Designing a nanobody against a stress-response A/B barrel protein

The target is a stress-response A/B barrel domain-containing protein from Ignavibacteria.

Target sequence: MYKILLMIKETANEEILNSLRDNVLIHLEKALDRKILLGTIDGAKLNDDPYNRVCEIEFSSKYEMDKLLASPEGKSFNRNLTSYFQHISIFFIDYGE

Starting nanobody (numbered sequentially, like the target): EVQLVESGGGLVQTGDSLRLSCAASGSVSGFFSIAWFRQAPGKQRELVARVFFGGSTDYADFAKVRFTISRDTAKQTVYLQMSSLRPEDTAVYYCAVYKNGGDYWGQGTQVTVSS

A model of the two together, with the target as the first chain:
């Protein structure tokens, strides 16, 4: 299992979050034919952690992720995501298997 | 911290080929994209080519046919192969890495294309 983890900073207000859904996540939703959920981090902030939301995109393997990101929708996702860099951190996570 | 060193620039003639190299030192794990930008005198810095973590690429229109970006992950090096060079390609070429926590830039390498 392989994941893209988007950690979304407190600096992303509702307008920015809606824009991220409509211009970035929609491309992966189309390519995967599934809904991508945006979670709110619940609980106390223990350190000066800048994140308050999280988005997870699951793939069966890194190969499947790489293949999808090379598609037209995947290229749009990558290109459009660059406009939100100040509001996000992105992680590529290999769970093995 | 990431340190980037560009090399391979120089003076060439119209129609020549040239390969630029960007060697990374320090921590480049967790990058999102690695890119070549260029800046001609009196002009704004512009994207030339970009490679994303998953291997997909993105090119400026002027570069789509004549330039190729590639990456050697074992050597932490990114290349820009330039062919059919023209005087308008004269610029300082910069390597940039975008990762969590910010972006990192090299000092640039000069490419000069004479007619």
């Amino acid at each position: 299992m392989y994941k893209i983890l988007l950690m979304i900073k407190e600096t992303a207000n509702e307008e920015i979050l809606n824009s991220l859904r409509d211009n970035v996540l929609i491309h992966l939703e189309k390519a995967l034919d599934r809904k991508i959920l945006l979670g709110t981090i619940d609980g106390a902030k223990l350190n000066d952690d800048p994140y308050n939301r999280v988005c997870e995109i699951e793939f069966s393997s890194k190969y499947e992720m790489d293949k999808l990101l090379a598609s037209p929708e995947g290229k749009s996702f990558n290109r459009n995501l660059t406009s939100y860099f100040q509001h996000i951190s992105i992680f590529f996570i290999d769970y093995g298997e | 911290e990431v340190q980037l060193v560009e090399s391979g620039g120089g003076l060439v003639q119209t129609g020549d080929s040239l390969r630029l190299s960007c060697a990374a030192s320090g921590s480049v794990s967790g990058f999102f994209s690695i890119a070549w930008f260029r800046q001609a005198p009196g002009k704004q810095r512009e994207l030339v080519a970009r490679v994303f973590f998953g291997g997909s690429t993105d090119y400026a229109d002027f570069a789509k046919v004549r330039f190729t970006i590639s990456r050697d992950t074992a050597k932490q090096t990114v290349y820009l192969q330039m062919s059919s060079l023209r005087p308008e390609d004269t610029a300082v070429y910069y390597c940039a890495v975008y990762k969590n926590g910010g972006d990192y830039w090299g000092q640039g390498t000069q490419v000069t294309v004479s007619s």

All structures and outcomes here come from computer predictions, not laboratory measurements.

Round 1 tried F32→Y + G101→W, and the predicted effect was to reduce binding. The binder's F32, in CDR1, had rested against target N78, L81, T82, F85, I90 and F92, while G101 in CDR3 had no consistent partner. The variant could not be placed reliably on the target. Tyrosine's hydroxyl may have suited that largely hydrophobic pocket poorly, though the two changes were not separated. The starting sequence remained the working design.

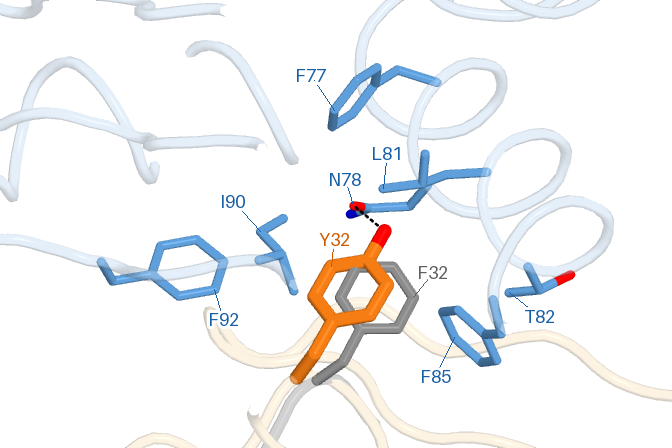
F32→Y beside target L81, F85, I90 and F92, with the old side chain gray, the new one orange and target residues blue. Here and below, any dashes link polar atoms that lie close in one sampled model; the text follows the consensus of the predictions, so the two can differ.

Round 2 made F53→R + Y98→R + N100→G, giving a stronger predicted binder. In CDR2, R53 kept phenylalanine's contacts with target M65 and F92 and added a salt bridge to D66 and a hydrogen bond to Y2, although its charge sat near target K62. In CDR3, R98 still lay against target F85 but now also hydrogen-bonded to the backbone of F85 and I88, a job that suits arginine's long reach and multiple donors. G100 gave up asparagine's packing against target S89 and I90 and bonded to I90 backbone to backbone. Elsewhere, binder R50 and F52 picked up target T82, and S56 reached target K75. All three changes entered the working design, with the credit shared.

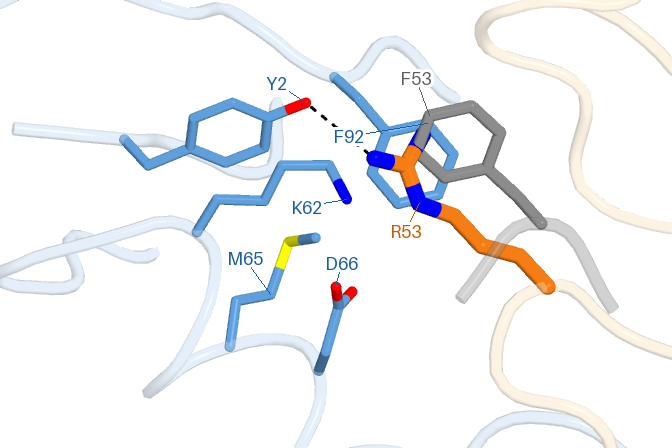
F53→R with target Y2, K62, M65, D66 and F92.

Round 3 was R50→Y + R53→K, and binding was expected to be stronger than the working design's. Y50, in CDR2, leaned on target T82 just as arginine had. K53 kept target M65 and F92, and was still near K62, but lost the bonds to D66 and Y2. Those contacts don't explain the gain. Both changes were carried forward.

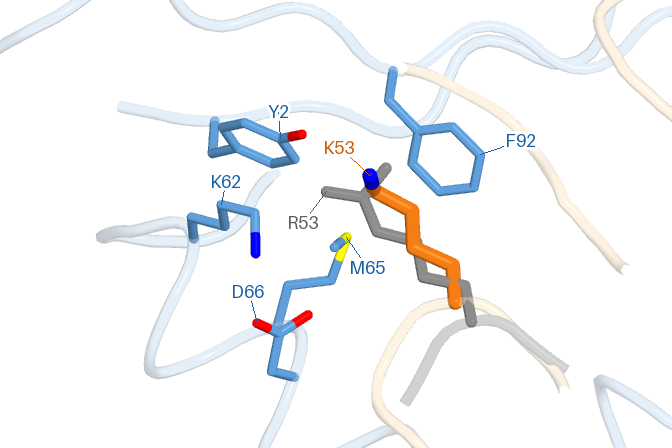
R53→K with target Y2, K62, M65, D66 and F92.

Round 4 assessed F32→I + G100→H + D103→E, which underperformed the working design badly in the prediction. No dependable complex emerged. Isoleucine removed the ring from the F32 pocket, and histidine added bulk where the binder's backbone met target I90, so either could have been responsible. The binder's D103, in CDR3, had only grazed target F85. None of the three was kept.

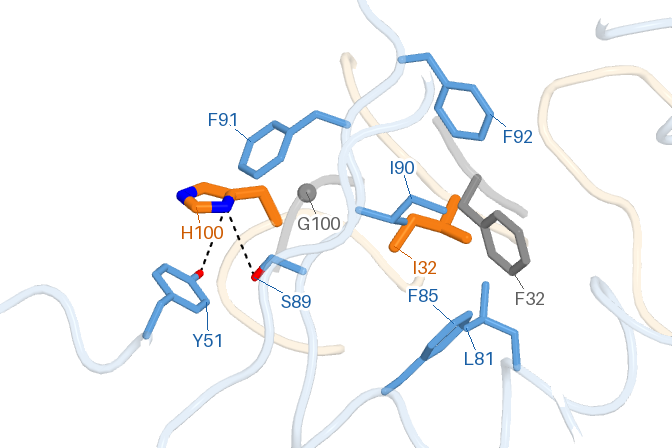
F32→I and G100→H with target Y51, L81, F85, S89, I90, F91 and F92.

In round 5, F31→W + F32→I + F52→Y was predicted to be very detrimental and was dropped. The binder's F31, in CDR1, had only brushed target F92, whereas F52 in CDR2 had lain against target N78 and T82. The variant's position was uncertain. With isoleucine at 32 in both this round and the previous one, its short, branched shape looked like a poor substitute for a flat ring, though it was never tried alone.

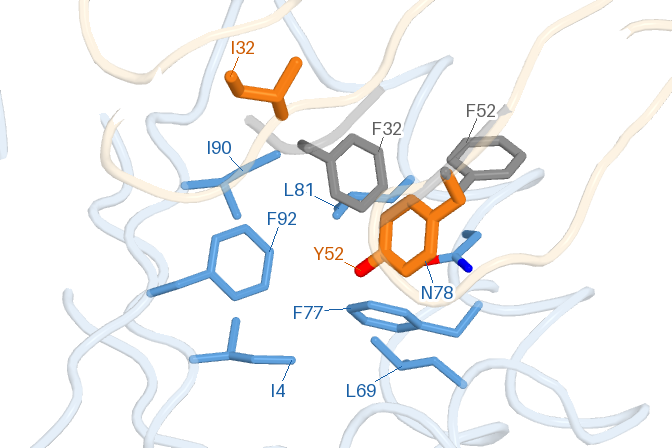
F32→I and F52→Y laid onto the earlier pose, with target L69, F77, N78, L81, I90 and F92.

Round 6 repeated F32→Y + G101→W on the updated working design, and the short version of the prediction was "much worse". By now the binder's G101 had a backbone hydrogen bond to target S89, while F32 still occupied its pocket. Again the variant found no convincing position, so the intervening gains had not rescued this pair. It was discarded.

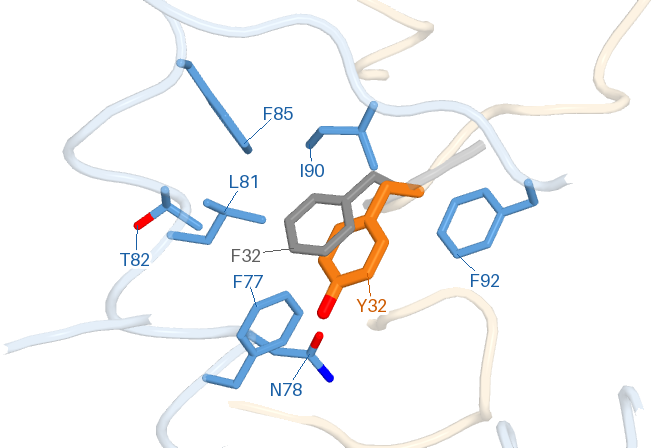
F32→Y laid onto the earlier pose, with target F77, N78, L81, T82, F85, I90 and F92.

Round 7 tried F32→Y + T57→G, which sharply reduced predicted binding and was not kept. The binder's T57, in CDR2, had no regular contact to lose, yet the complex could no longer be modelled with confidence. That strengthened the suspicion that a hydroxyl was unwelcome near target L81, I90 and F92, although glycine could also have loosened CDR2.

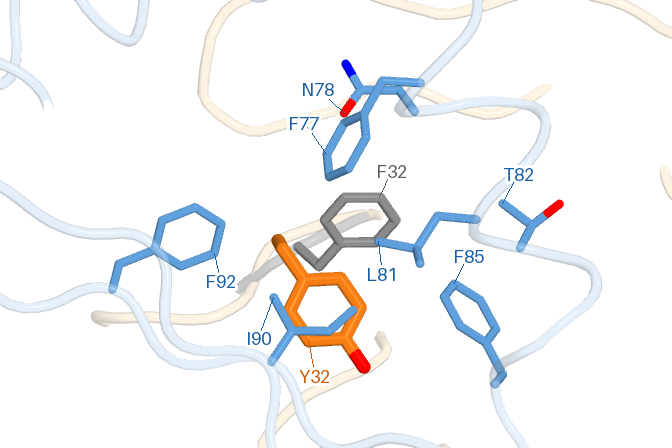
F32→Y laid onto the earlier pose, with target F77, N78, L81, T82, F85, I90 and F92.

Round 8 built F52→A + T57→Y from the working design, giving a far weaker predicted binder. Alanine removed the ring covering target N78 and T82, and tyrosine added bulk at a position that had not engaged the target. No reliable arrangement was found. Lost packing against the helix was the likelier explanation, and both changes were set aside.

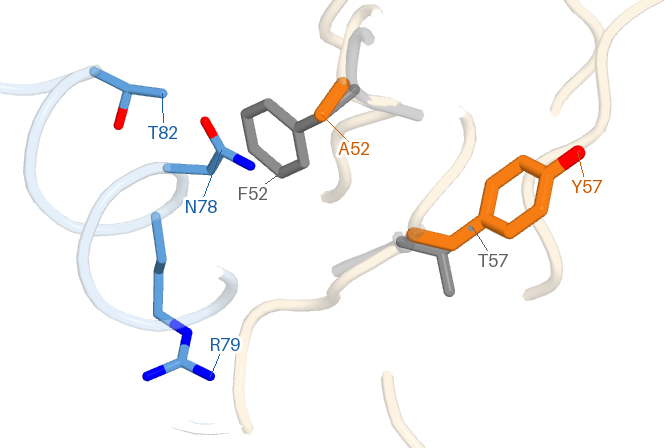
F52→A and T57→Y with target N78, R79 and T82.

For round 9's F31→M + R98→I, expected binding was far below the working design's. The binder's F31 had been marginal, but R98 had hydrogen-bonded to the backbone of target F85 and I88. An isoleucine side chain cannot make those bonds, which may be why the variant had no settled position. Neither change was retained.

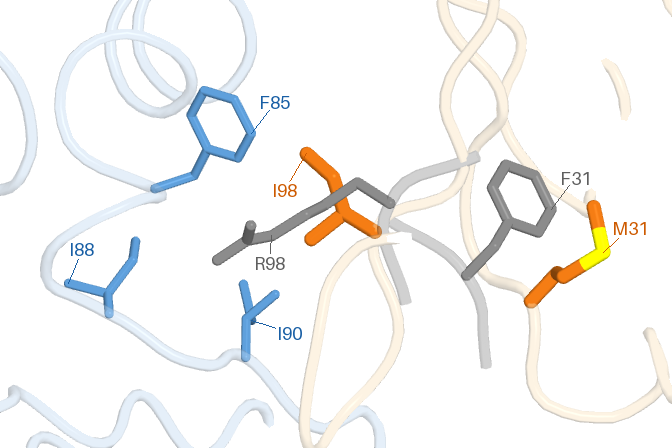
R98→I and F31→M with target F85, I88 and I90.

Round 10 assessed F32→L + D58→E, and the modelled binder fell far short of the working design. Its placement was unreliable. Both changes looked conservative, but leucine lacks the ring's broad face, and glutamate's extra carbon could have disturbed the salt bridge between D58, in CDR2, and target R79. The working design stayed as it was.

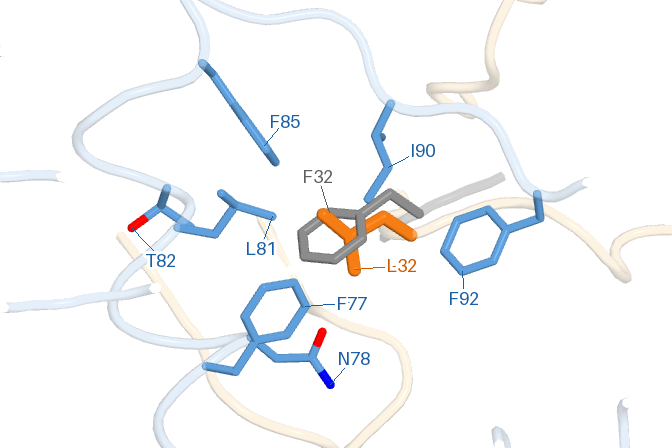
F32→L with target F77, N78, L81, T82, F85, I90 and F92.

In round 11, G30→Y + T57→R + D103→G was predicted to be highly detrimental and was rejected. The binder's G30, in CDR1, and D103 had only skimmed target F92 and F85 respectively, and T57 had no stable partner. Those sparse contacts don't explain why the complex became so uncertain. Removing one glycine and adding another may have altered the loops.

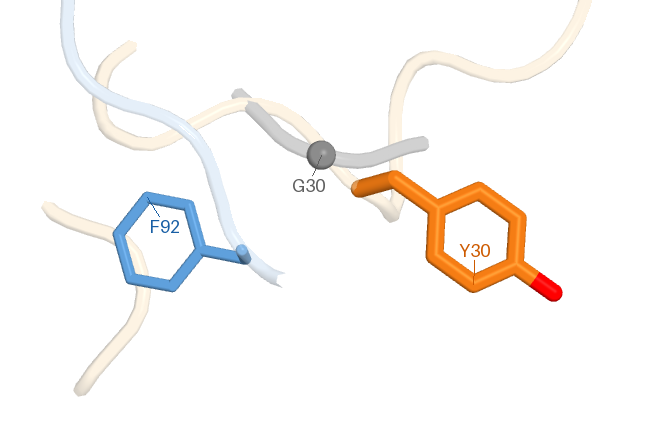
G30→Y with target F92.

Round 12, K53→R + R98→Q, came out much worse in the prediction and was not adopted. R53 regained its salt bridge to target D66 and hydrogen bond to Y2, still close to K62. Q98 stayed against target F85 but lost the backbone hydrogen bonds to F85 and I88. Together with round 9, this suggested that those bonds mattered more than the extra polar contacts at 53.

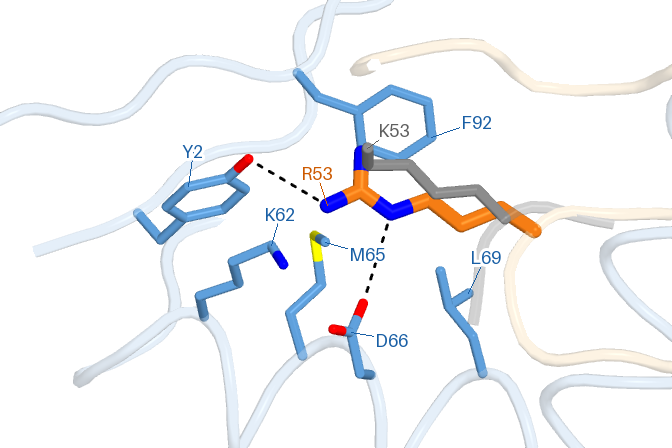
K53→R with target Y2, K62, M65, D66, L69 and F92.

Round 13 tried F31→Y + F32→R, and the predicted effect was a steep drop in binding. No trustworthy complex formed. The binder's F31 had had little contact to lose, whereas arginine at 32 would have brought a charge among target L81, F85, I90 and F92, probably at a high cost in lost hydration. Both changes were dropped.

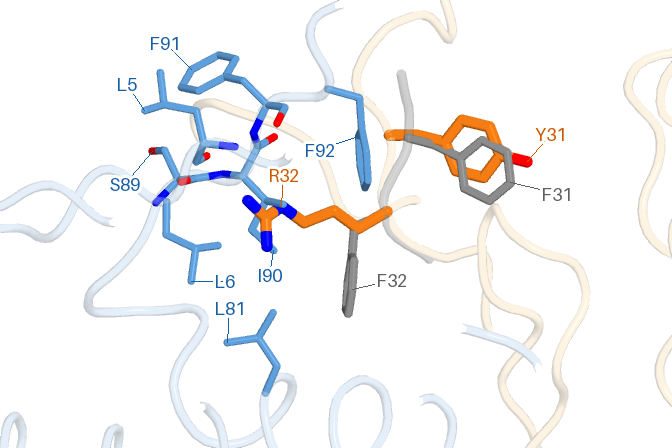
F32→R and F31→Y laid onto the earlier pose, with target L81, S89, I90, F91 and F92.

Round 14 built K53→V + G101→W, giving a far stronger predicted binder. V53 removed the positive charge near target K62, traded M65 for L69, kept F92 and gained a backbone hydrogen bond to N78. W101 preserved the backbone bond to target S89 and spread its large ring over Y51, S89 and F91, which glycine could not cover. The binder's F52 also reached target R79. Both changes joined the working design, and either or both could have driven the gain. Since tryptophan fitted here, F32→Y became the likelier problem in rounds 1 and 6.

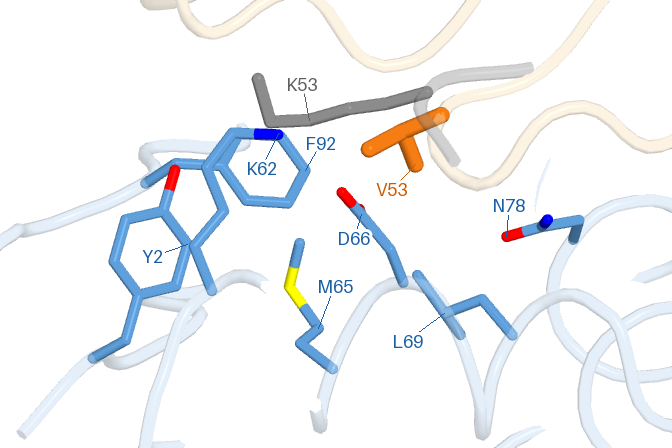
K53→V with target Y2, K62, M65, D66, L69, N78 and F92.

For round 15's S33→T + F52→V, binding was expected to be much weaker than the new working design's. The binder's S33, in CDR1, had just reached target F85, while F52 had spanned target N78, R79 and T82. The variant could not be positioned with any certainty, plausibly because valine was too small to cover that stretch of helix. It was not kept.

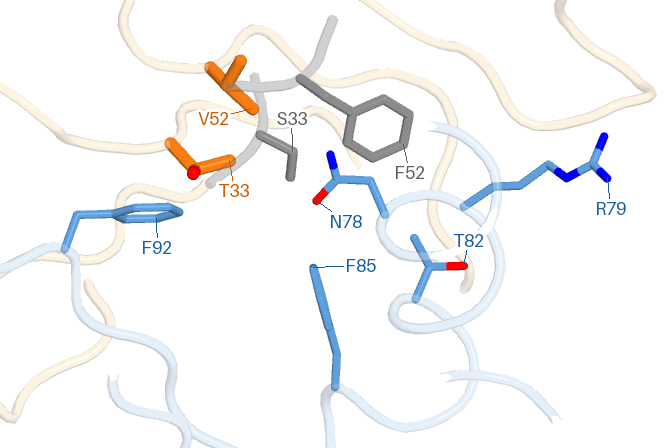
F52→V and S33→T with target N78, R79, T82, F85 and F92.

Round 16 assessed F32→M + V53→R, which underperformed the working design in the prediction. Flexible M32 reached the same target residues as phenylalanine. R53 kept valine's contacts and added target M65, D66 and Y2, but put a positive charge back beside K62. More contacts did not make a better design, perhaps because of that repulsion or a looser fit by methionine. Both changes were left behind.

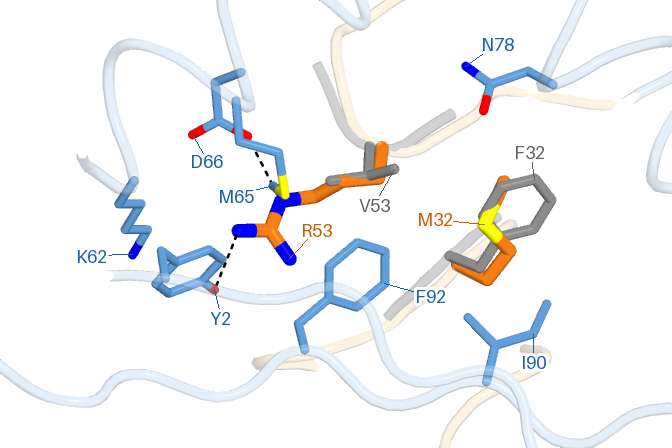
V53→R and F32→M with target Y2, K62, M65, D66, N78, I90 and F92.

In round 17, Y50→K + F52→S + W101→T was predicted to be severely detrimental and was discarded. It removed three rings at once: Y50 from target T82 and F85, F52 from N78, R79 and T82, and W101 from Y51, S89 and F91. The variant had no credible placement, consistent with a broad loss of packing that could not be pinned on one change.

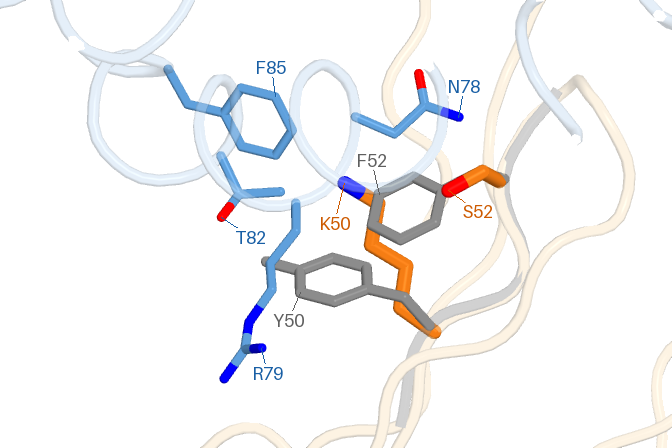
F52→S and Y50→K laid onto the earlier pose, with target N78, R79, T82 and F85.

Round 18, S56→L + G100→L, was much worse by prediction and was not retained. The binder's S56, in CDR2, had sat against target K75, and G100 had bonded to the backbone of I90. The complex became uncertain. As with histidine in round 4, a bulky side chain at 100 may have obstructed the close approach to that strand.

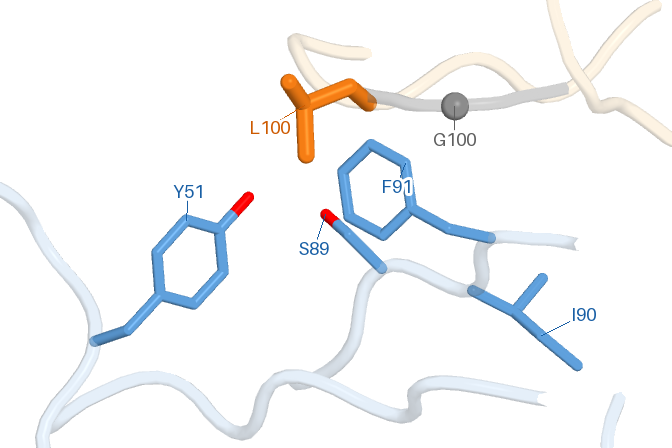
G100→L with target Y51, S89, I90 and F91.

Round 19 tried F31→Y + G100→A, which greatly reduced predicted binding and was dropped. The variant again lacked a reliable position. With F31 only at the fringe of target F92, even a methyl group at 100 may have disturbed the backbone pairing with I90. However, every variant altering F31 had also fared poorly, and the starting design had accommodated asparagine at 100, so the cause stayed open.

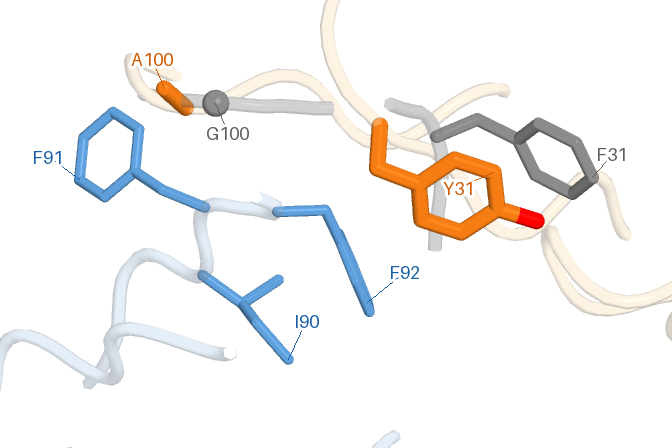
G100→A and F31→Y with target I90, F91 and F92.

The best design was the one from round 14, carrying R50→Y + F53→V + Y98→R + N100→G + G101→W. It was predicted to bind far better than the start, with a confidently modelled interface.

Final sequence: EVQLVESGGGLVQTGDSLRLSCAASGSVSGFFSIAWFRQAPGKQRELVAYVFVGGSTDYADFAKVRFTISRDTAKQTVYLQMSSLRPEDTAVYYCAVRKGWGDYWGQGTQVTVSS

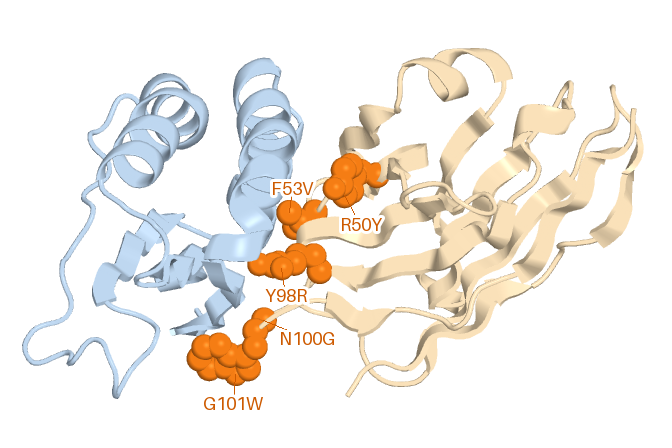
The whole final complex, with the target pale blue, the binder pale orange and side chains that differ from the start as orange spheres.

The predictions favored a binder that covered the target's helical face and paired with the neighboring strand, though changes always came in groups, so single-position preferences are inferences. They favored phenylalanine at binder 32, among target N78, L81, F85, I90 and F92, with aromatic rings at 50 and 52 over the helix around T82. At 53 they favored a small hydrophobic side chain against target L69 and F92. The best design also kept S56 against target K75 and D58 paired with R79.

Along the strand, the predictions favored arginine at binder 98 for the backbone of target F85 and I88, glycine at 100 for backbone pairing with I90, and tryptophan at 101 over Y51, S89 and F91. They argued against replacing F32 even conservatively, shrinking F52, giving up the hydrogen bonds at 98, adding a side chain to G100, or returning a positive charge to 53 just to gain a salt bridge.